Recognition of a histidine triad protein by a helical minibinder

A protein surface that mixes hydrocarbon, histidine rings and carboxylates poses a threefold chemical problem. A partner must cover the nonpolar groups closely, replace the hydrogen bonds that polar groups give up on leaving water, and accommodate the charges nearby. The cell-cycle regulation histidine triad (HIT) protein from Bacillota presented such a site to a 70-residue minibinder.

Target sequence: MENECVFCKVEIDPSQSIILSNEYSLFLQLNDATEKGVPLEGAGIIVPKAHRKTVFDLTEDEWKSTYELLKEAKNWIDVHHQPNGYNIGWNAGETAGQHIFHAHMHILPRYDDEKYVGKGIRALFKQSDNRT

Starting binder sequence: NLTRPQQIQLIAEEIFKEAAKRKFEEGLSYNEMFDVFFEAAKEEFGDEVSDDRIAFFFTMFSVKYGLANQ

Computed backbone of the complex, before any changes:
């Protein structure tokens, strides 16, 4: 039911800002995403405009649009926040932590002064107690 | 001075921080943290905030605080 989806109604949602857009995608941040002193300043998401449940449901045009917008988002974040690196990824399915079934790509800027510098996407999954 | 939507977001953010604290202290999974956040938000807001809106806050706060890749 697309009419209940927060990512389908971004234009009228007071909690989100559309930072950048292109033909099939939006780069979104929570309205106070520029607050200093939070972890991962500049973090946000890229979503398809159409209601696709997971990254695997994107059309080829939506995938290309997402890739192009990711490059634009990186440049925008670089200008505003000067991160030292990025983690980029999708949670596809509830087991992987997806709770809104409108596909969204996480863009997580990383900074050299983080406590967990060098810990990438796989860090938690490789713990010995992950599957027991 | 704050609008009601702004008040809701600030309250939801405090609920998120408390859920994150529990995640760290109790070793909760990301999905368990979601359940903690969701139940606390439902108790606080009742029908004023939809289930989809609550999930939205969890997602965007997780992105803001770097928990989204857990």
């Amino acid at each position: 039911m697309e009419n209940e989806c927060v990512f389908c109604k971004v234009e009228i949602d007071p909690s989100q800002s559309i930072i950048l857009s292109n033909e099939y995608s939006l780069f979104l941040q929570l309205n106070d995403a520029t607050e200093k002193g939070v972890p991962l300043e500049g973090a946000g998401i890229i979503v398809p405009k159409a209601h696709r449940k997971t990254v695997f449901d994107l059309t080829e045009d939506e995938w290309k649009s997402t890739y192009e917008l990711l490059k634009e988002a990186k440049n925008w974040i670089d200008v505003h926040h000067q991160p030292n690196g990025y983690n980029i990824g999708w949670n596809a399915g509830e087991t992987a932590g997806q709770h809104i079934f409108h596909a969204h790509m996480h863009i997580l800027p990383r900074y050299d002064d983080e406590k967990y510098v060098g810990k990438g996407i796989r860090a938690l999954f490789k713990q010995s107690d992950n599957r027991t | 001075n704050l609008t009601r939507p702004q008040q809701i977001q600030l309250i939801a953010e405090e609920i998120f921080k408390e859920a994150a604290k529990r995640k760290f202290e109790e070793g909760l999974s990301y999905n368990e943290m979601f359940d903690v956040f969701f139940e606390a938000a439902k108790e606080e807001f009742g029908d004023e905030v939809s289930d989809d809106r609550i999930a939205f806050f969890f997602t965007m706060f997780s992105v803001k605080y770097g928990l989204a890749n857990q």

The binder had three helices. Its third lay across the target's strands and neighbouring loops, its second met the loop carrying target H99, and its first approached target L30. Each candidate was made by mutating the running best, initially the starting design. All structures and binding effects described here came from computation rather than measurement.

1. The predicted affinity of the F57L and F58Y variant, set against the running best, came out far behind. In the binder's third helix, F57 had only grazed target S15, while F58 had rested against target H99. The candidate had no reliable bound structure. Adding a hydroxyl beside the histidine or removing the adjacent aromatic ring could have disturbed packing, but the two effects could not be separated.

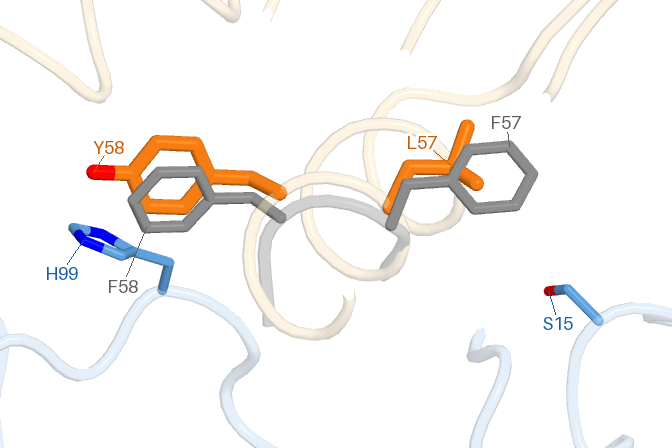
Binder mutations F58Y and F57L beside target S15 and H99, with old side chains in gray, new ones in orange and target residues in blue. In every panel, a dashed line is a polar contact in that particular model; a bond that most other predictions lack is treated as absent in the text.

2. Applied to this binder, E13I and R53E were predicted to be detrimental to binding. Binder E13, in the first helix, had sat near the like charges of target D32 and E35, while R53, in the third, had formed a salt bridge with target D13. The new contacts were uncertain, but placing an acid opposite that aspartate plausibly outweighed any relief of repulsion at position 13.

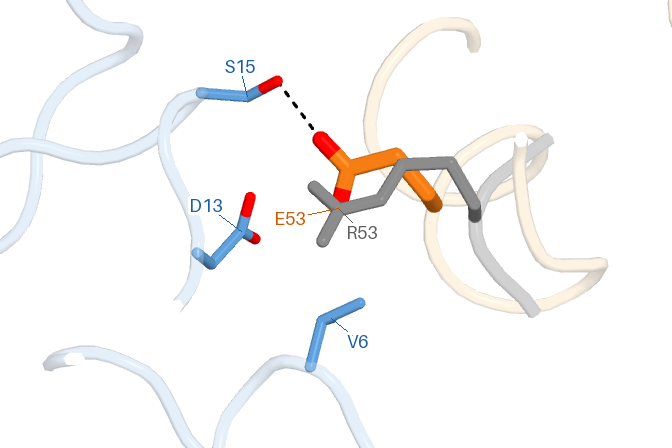
Binder mutation R53E with target V6, D13 and S15.

3. Following M60L, the modelled complex was much less stable. Binder M60 had reached from the third helix to target Q29, L30 and I45, and no convincing placement emerged without it. Leucine is also hydrophobic, but it is branched and shorter, which suggested that this patch needed the reach and flexibility of methionine.

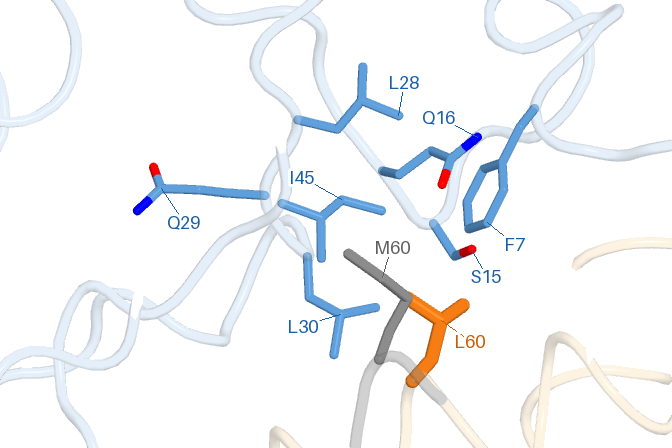
Binder mutation M60L among target residues including Q29, L30 and I45.

4. The binder with R53W and F58E was a far weaker predicted hit than the running best. These mutations removed both the cation paired with target D13 and the ring lying against target H99. The resulting geometry was unresolved, though tryptophan cannot form a salt bridge, and glutamate would probably be costly to bury in place of phenylalanine.

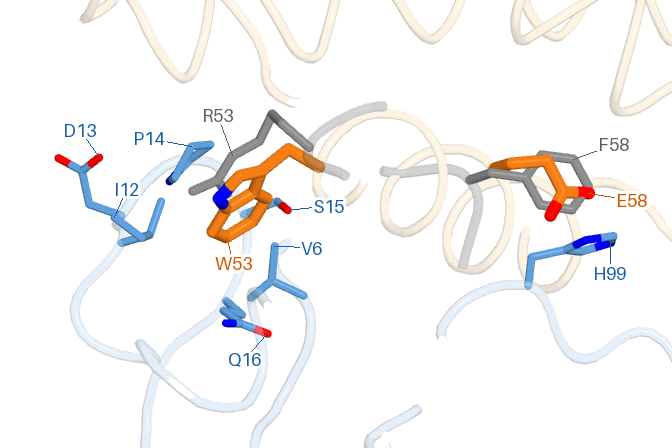
Binder mutations R53W and F58E with target D13, S15, H99 and nearby residues.

5. With Y30Q and F34Y, computed binding weakened. Both original rings had projected from the binder's second helix onto target H99, and Y30 had also covered target G97. The candidate could not be positioned with confidence. Loss of a flat aromatic face at position 30, an extra hydroxyl at position 34, or both may have spoiled the fit around this loop.

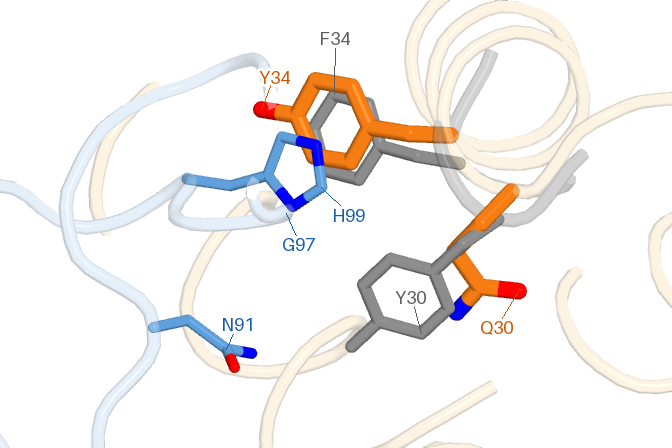
Binder mutations Y30Q and F34Y beside target N91, G97 and H99.

6. The N31H variant came out far behind the running best in predicted affinity. Binder N31, in the second helix, had made hydrogen bonds to the backbone of target E94 and to target H99. No dependable structure showed what replaced them. Histidine can also donate and accept hydrogen bonds, but its larger ring probably could not reproduce the geometry of the compact amide.

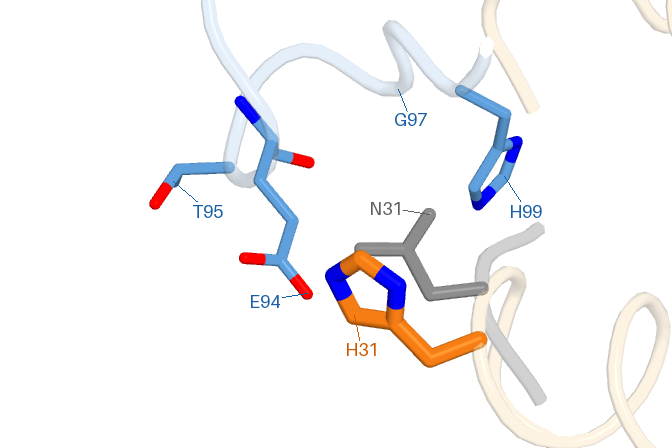
Binder mutation N31H with target E94, T95, G97 and H99.

7. Applied together, Q9A and R53K were predicted to be detrimental to binding. Binder Q9, in the first helix, had leaned on target L30, and binder R53 had paired with target D13. Alanine offers less packing surface, while lysine keeps the positive charge in a different shape. With the bound arrangement uncertain, the loss could not be assigned to either mutation.

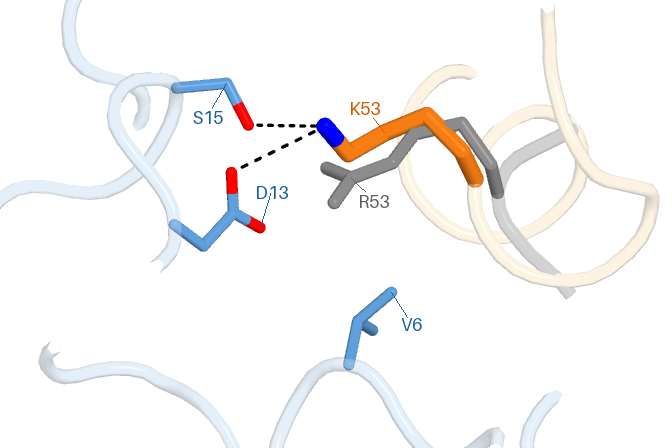
Binder mutation R53K near target V6, D13 and S15.

8. Following F57L and M60R, the computed complex was much less stable and had no well-defined geometry. Binder F57 had made only marginal contact with target S15, whereas M60 had fitted against target Q29, L30 and I45. Burying arginine's charge in that largely nonpolar patch was a likely penalty, although F57L might also have contributed.

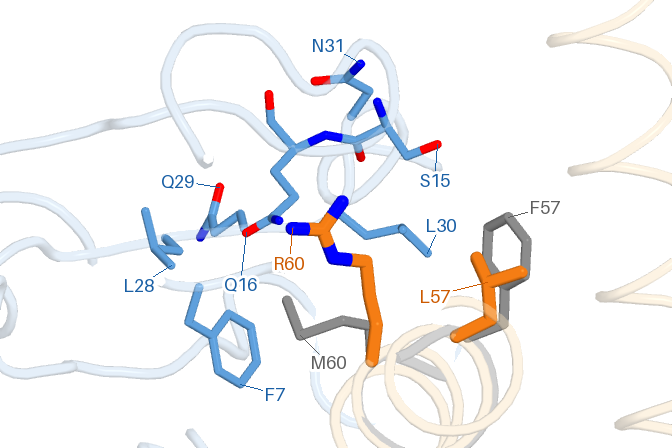
Binder mutations M60R and F57L, laid onto the earlier design's pose, near target S15, Q29 and L30.

9. The binder carrying F57A and T59V was predicted to be a much weaker hit than the running best. In the third helix, F57 had merely brushed target S15, and T59 had brushed target I100 and H104. These light contacts did not explain so large a loss, and the candidate gave no trustworthy complex to inspect. An effect on the binder's own fold remained possible.

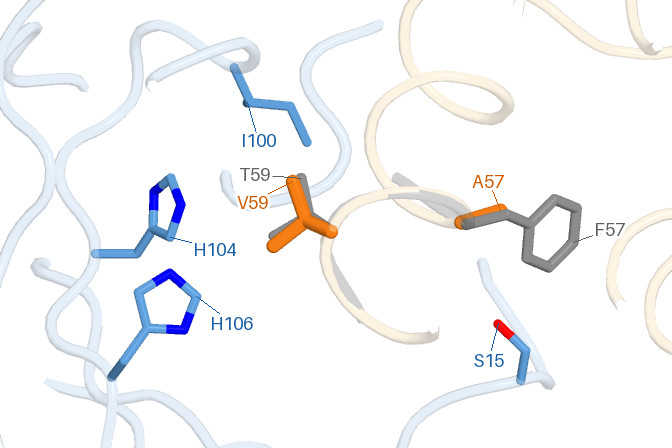
Binder mutations T59V and F57A with target S15, I100, H104 and H106.

10. With F34N and A68Y, predicted binding weakened sharply. Binder F34 had lain against target H99. Binder A68, in the terminal loop, had nestled against target H106 while its backbone hydrogen-bonded to target N91 and H106. The new contacts could not be established, but tyrosine may have crowded this close approach, and asparagine would have offered target H99 less cover.

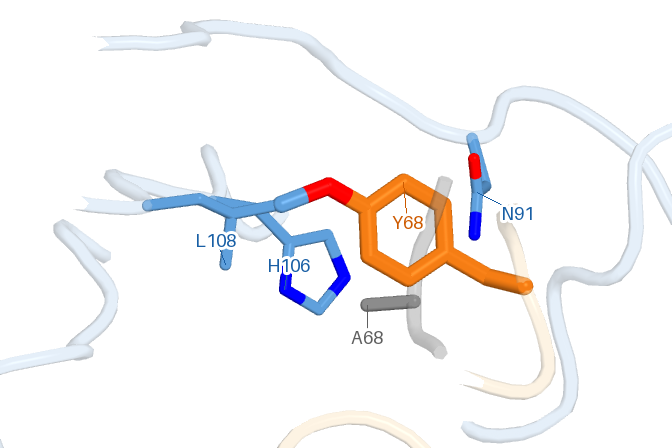
Binder mutation A68Y beside target N91, H106 and L108.

11. The computed affinity of the F56L and Q70R variant came out behind that of the running best. Binder F56, in the third helix, had sat among target V6, F7, S15, Q16 and L30, while the terminal Q70 had scarcely reached target L124 and F125. Leucine may have underfilled the phenylalanine's pocket, though the uncertain structure and accompanying mutation left this unproven.

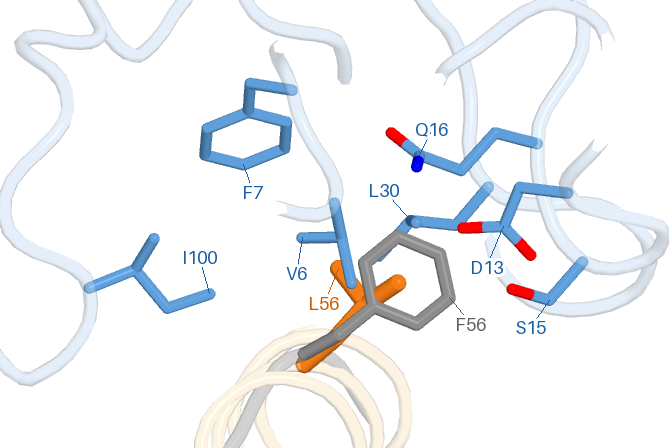
Binder mutation F56L among target residues including V6, F7, Q16 and L30.

12. Applied to this binder, K21E and R53K were predicted to be strongly beneficial for binding. In the first helix, K21 had made no lasting target contact, whereas E21 lay against target R122 and formed a salt bridge with it. Binder K53 kept the bridge to target D13 and added a hydrogen bond to target S15. Elsewhere, binder L10 met target T34, and binder F16 and K17 met target F125. The new charge pair may have drawn the first helix onto the target. R53K had also appeared in the weaker candidate 7, which pointed toward K21E, but neither was tested alone. Both were carried forward in the new running best.

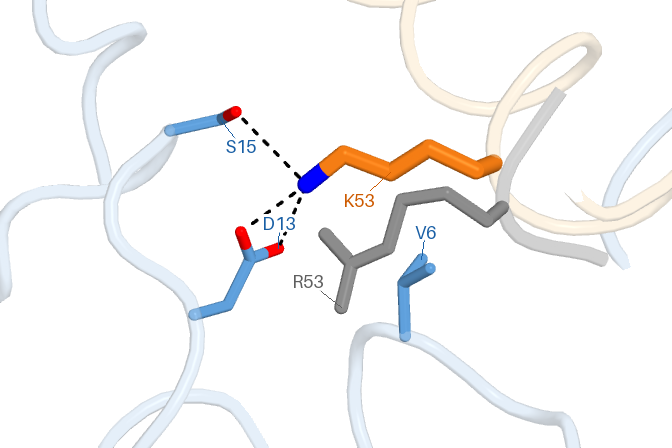
Binder mutation R53K alongside target V6, D13 and S15.

13. Following D52E, the modelled complex was more stable. Binder D52, in the third helix, had pressed against the like-charged target E4, while E52 lay against target C5 and V6 instead. The extra methylene apparently let the carboxylate avoid a repulsive neighbour while adding packing surface. Binder E21 and Y65 gained contact with target F125 and L124, respectively, although binder L10 and F16 lost their new contacts and binder N69 lost a hydrogen bond to target H106. This candidate became the running best.

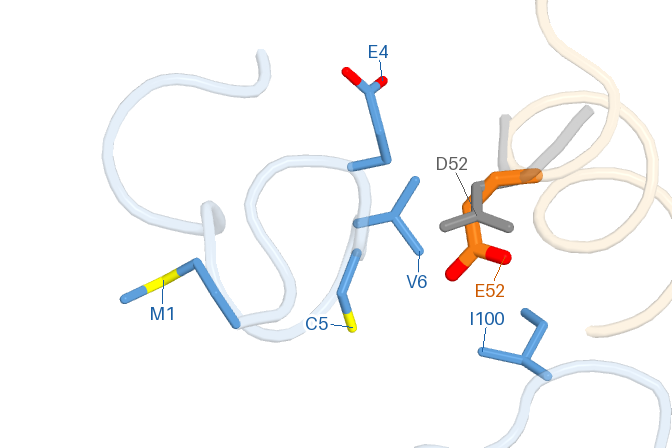
Binder mutation D52E with target residues including E4, C5 and V6.

14. The binder with Y30K was a weaker predicted hit than the running best. The tyrosine had covered target G97 and H99, whereas lysine only skimmed target N91. Other contacts shifted: binder L10 and T59 met target T34 and H104, respectively, binder E21 moved from target F125 to R122, and binder Y65 left target L124. Together with candidate 5, this suggested that the target loop favored an aromatic face over a flexible polar chain.

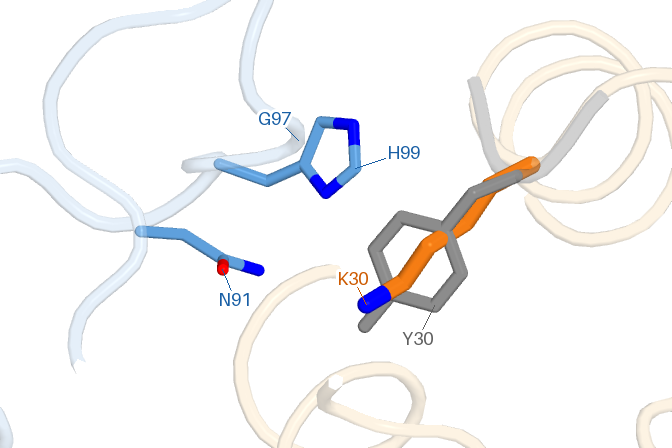
Binder mutation Y30K beside target N91, G97 and H99.

15. With N69M, computed binding held roughly steady. In the binder's terminal loop, N69 had hardly touched target N91 and A96, while methionine stretched across target N87, I88, G89, H106 and L108. Target R122 gained packing from binder E21 and a salt bridge with binder E25, and the backbone of binder A68 hydrogen-bonded to target N91. The contacts did not explain why this broader interface brought no clear advantage, and the mutation was not retained.

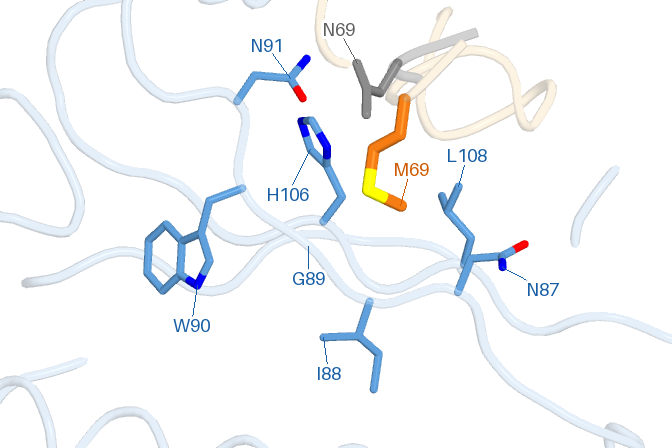
Binder mutation N69M with target N87 through N91, H106 and L108.

16. The predicted affinity of the E52R variant, set against the running best, came out far behind. Binder E52 had rested on target C5 and V6, and the arginine variant had no credible bound arrangement. A cation might have seemed suited to the vicinity of target E4, so the result suggested that size and fit mattered more here than simple charge pairing.

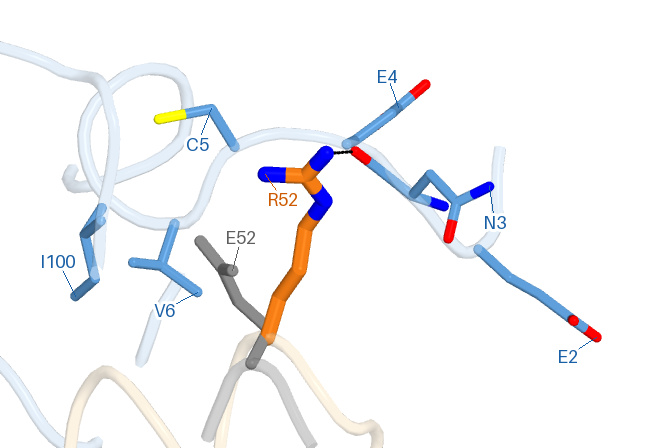
Binder mutation E52R near target residues including E2, E4, C5 and V6.

The best design overall was candidate 13, which carried K21E, D52E and R53K and was predicted to bind far better than the starting design.

Final binder sequence: NLTRPQQIQLIAEEIFKEAAERKFEEGLSYNEMFDVFFEAAKEEFGDEVSDEKIAFFFTMFSVKYGLANQ

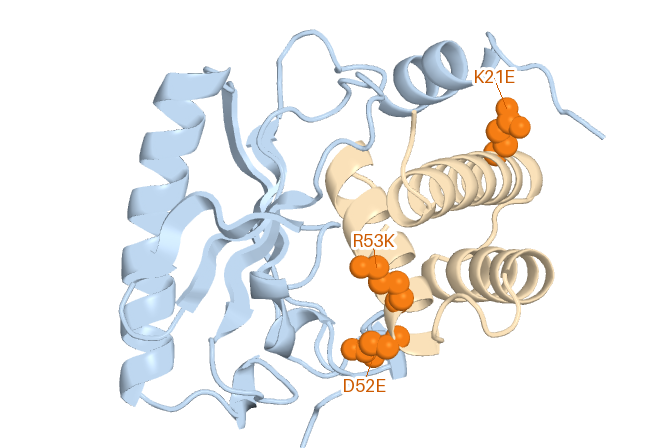
The whole final complex, with the target in pale blue, the binder in pale orange and the side chains that differ from the start as orange spheres.

The predictions favored a binder with a closely fitted nonpolar centre on its third helix: a large aromatic residue at position 56 against target V6, F7 and L30, and an unbranched methionine at 60 against target Q29, L30 and I45. Around target H99, they favored the rings of binder Y30, F34 and F58, together with the small hydrogen-bonding amide of N31. A small residue at binder position 68 suited the close approach to target H106. The evidence was firmest for positions 30, 31 and 60, which were mutated singly.

At the edges of the site, the favored combination was glutamate at binder position 21 near target R122 and F125, glutamate at 52 against target C5 and V6, and lysine at 53 opposite target D13. The predictions argued against branching or charge at position 60, a larger ring at 31, polar chains in place of the aromatics around target H99, arginine at 52 and loss of the cation at 53. The predicted gains came from adjusting the sign and reach of peripheral charges while the central side chains stayed intact.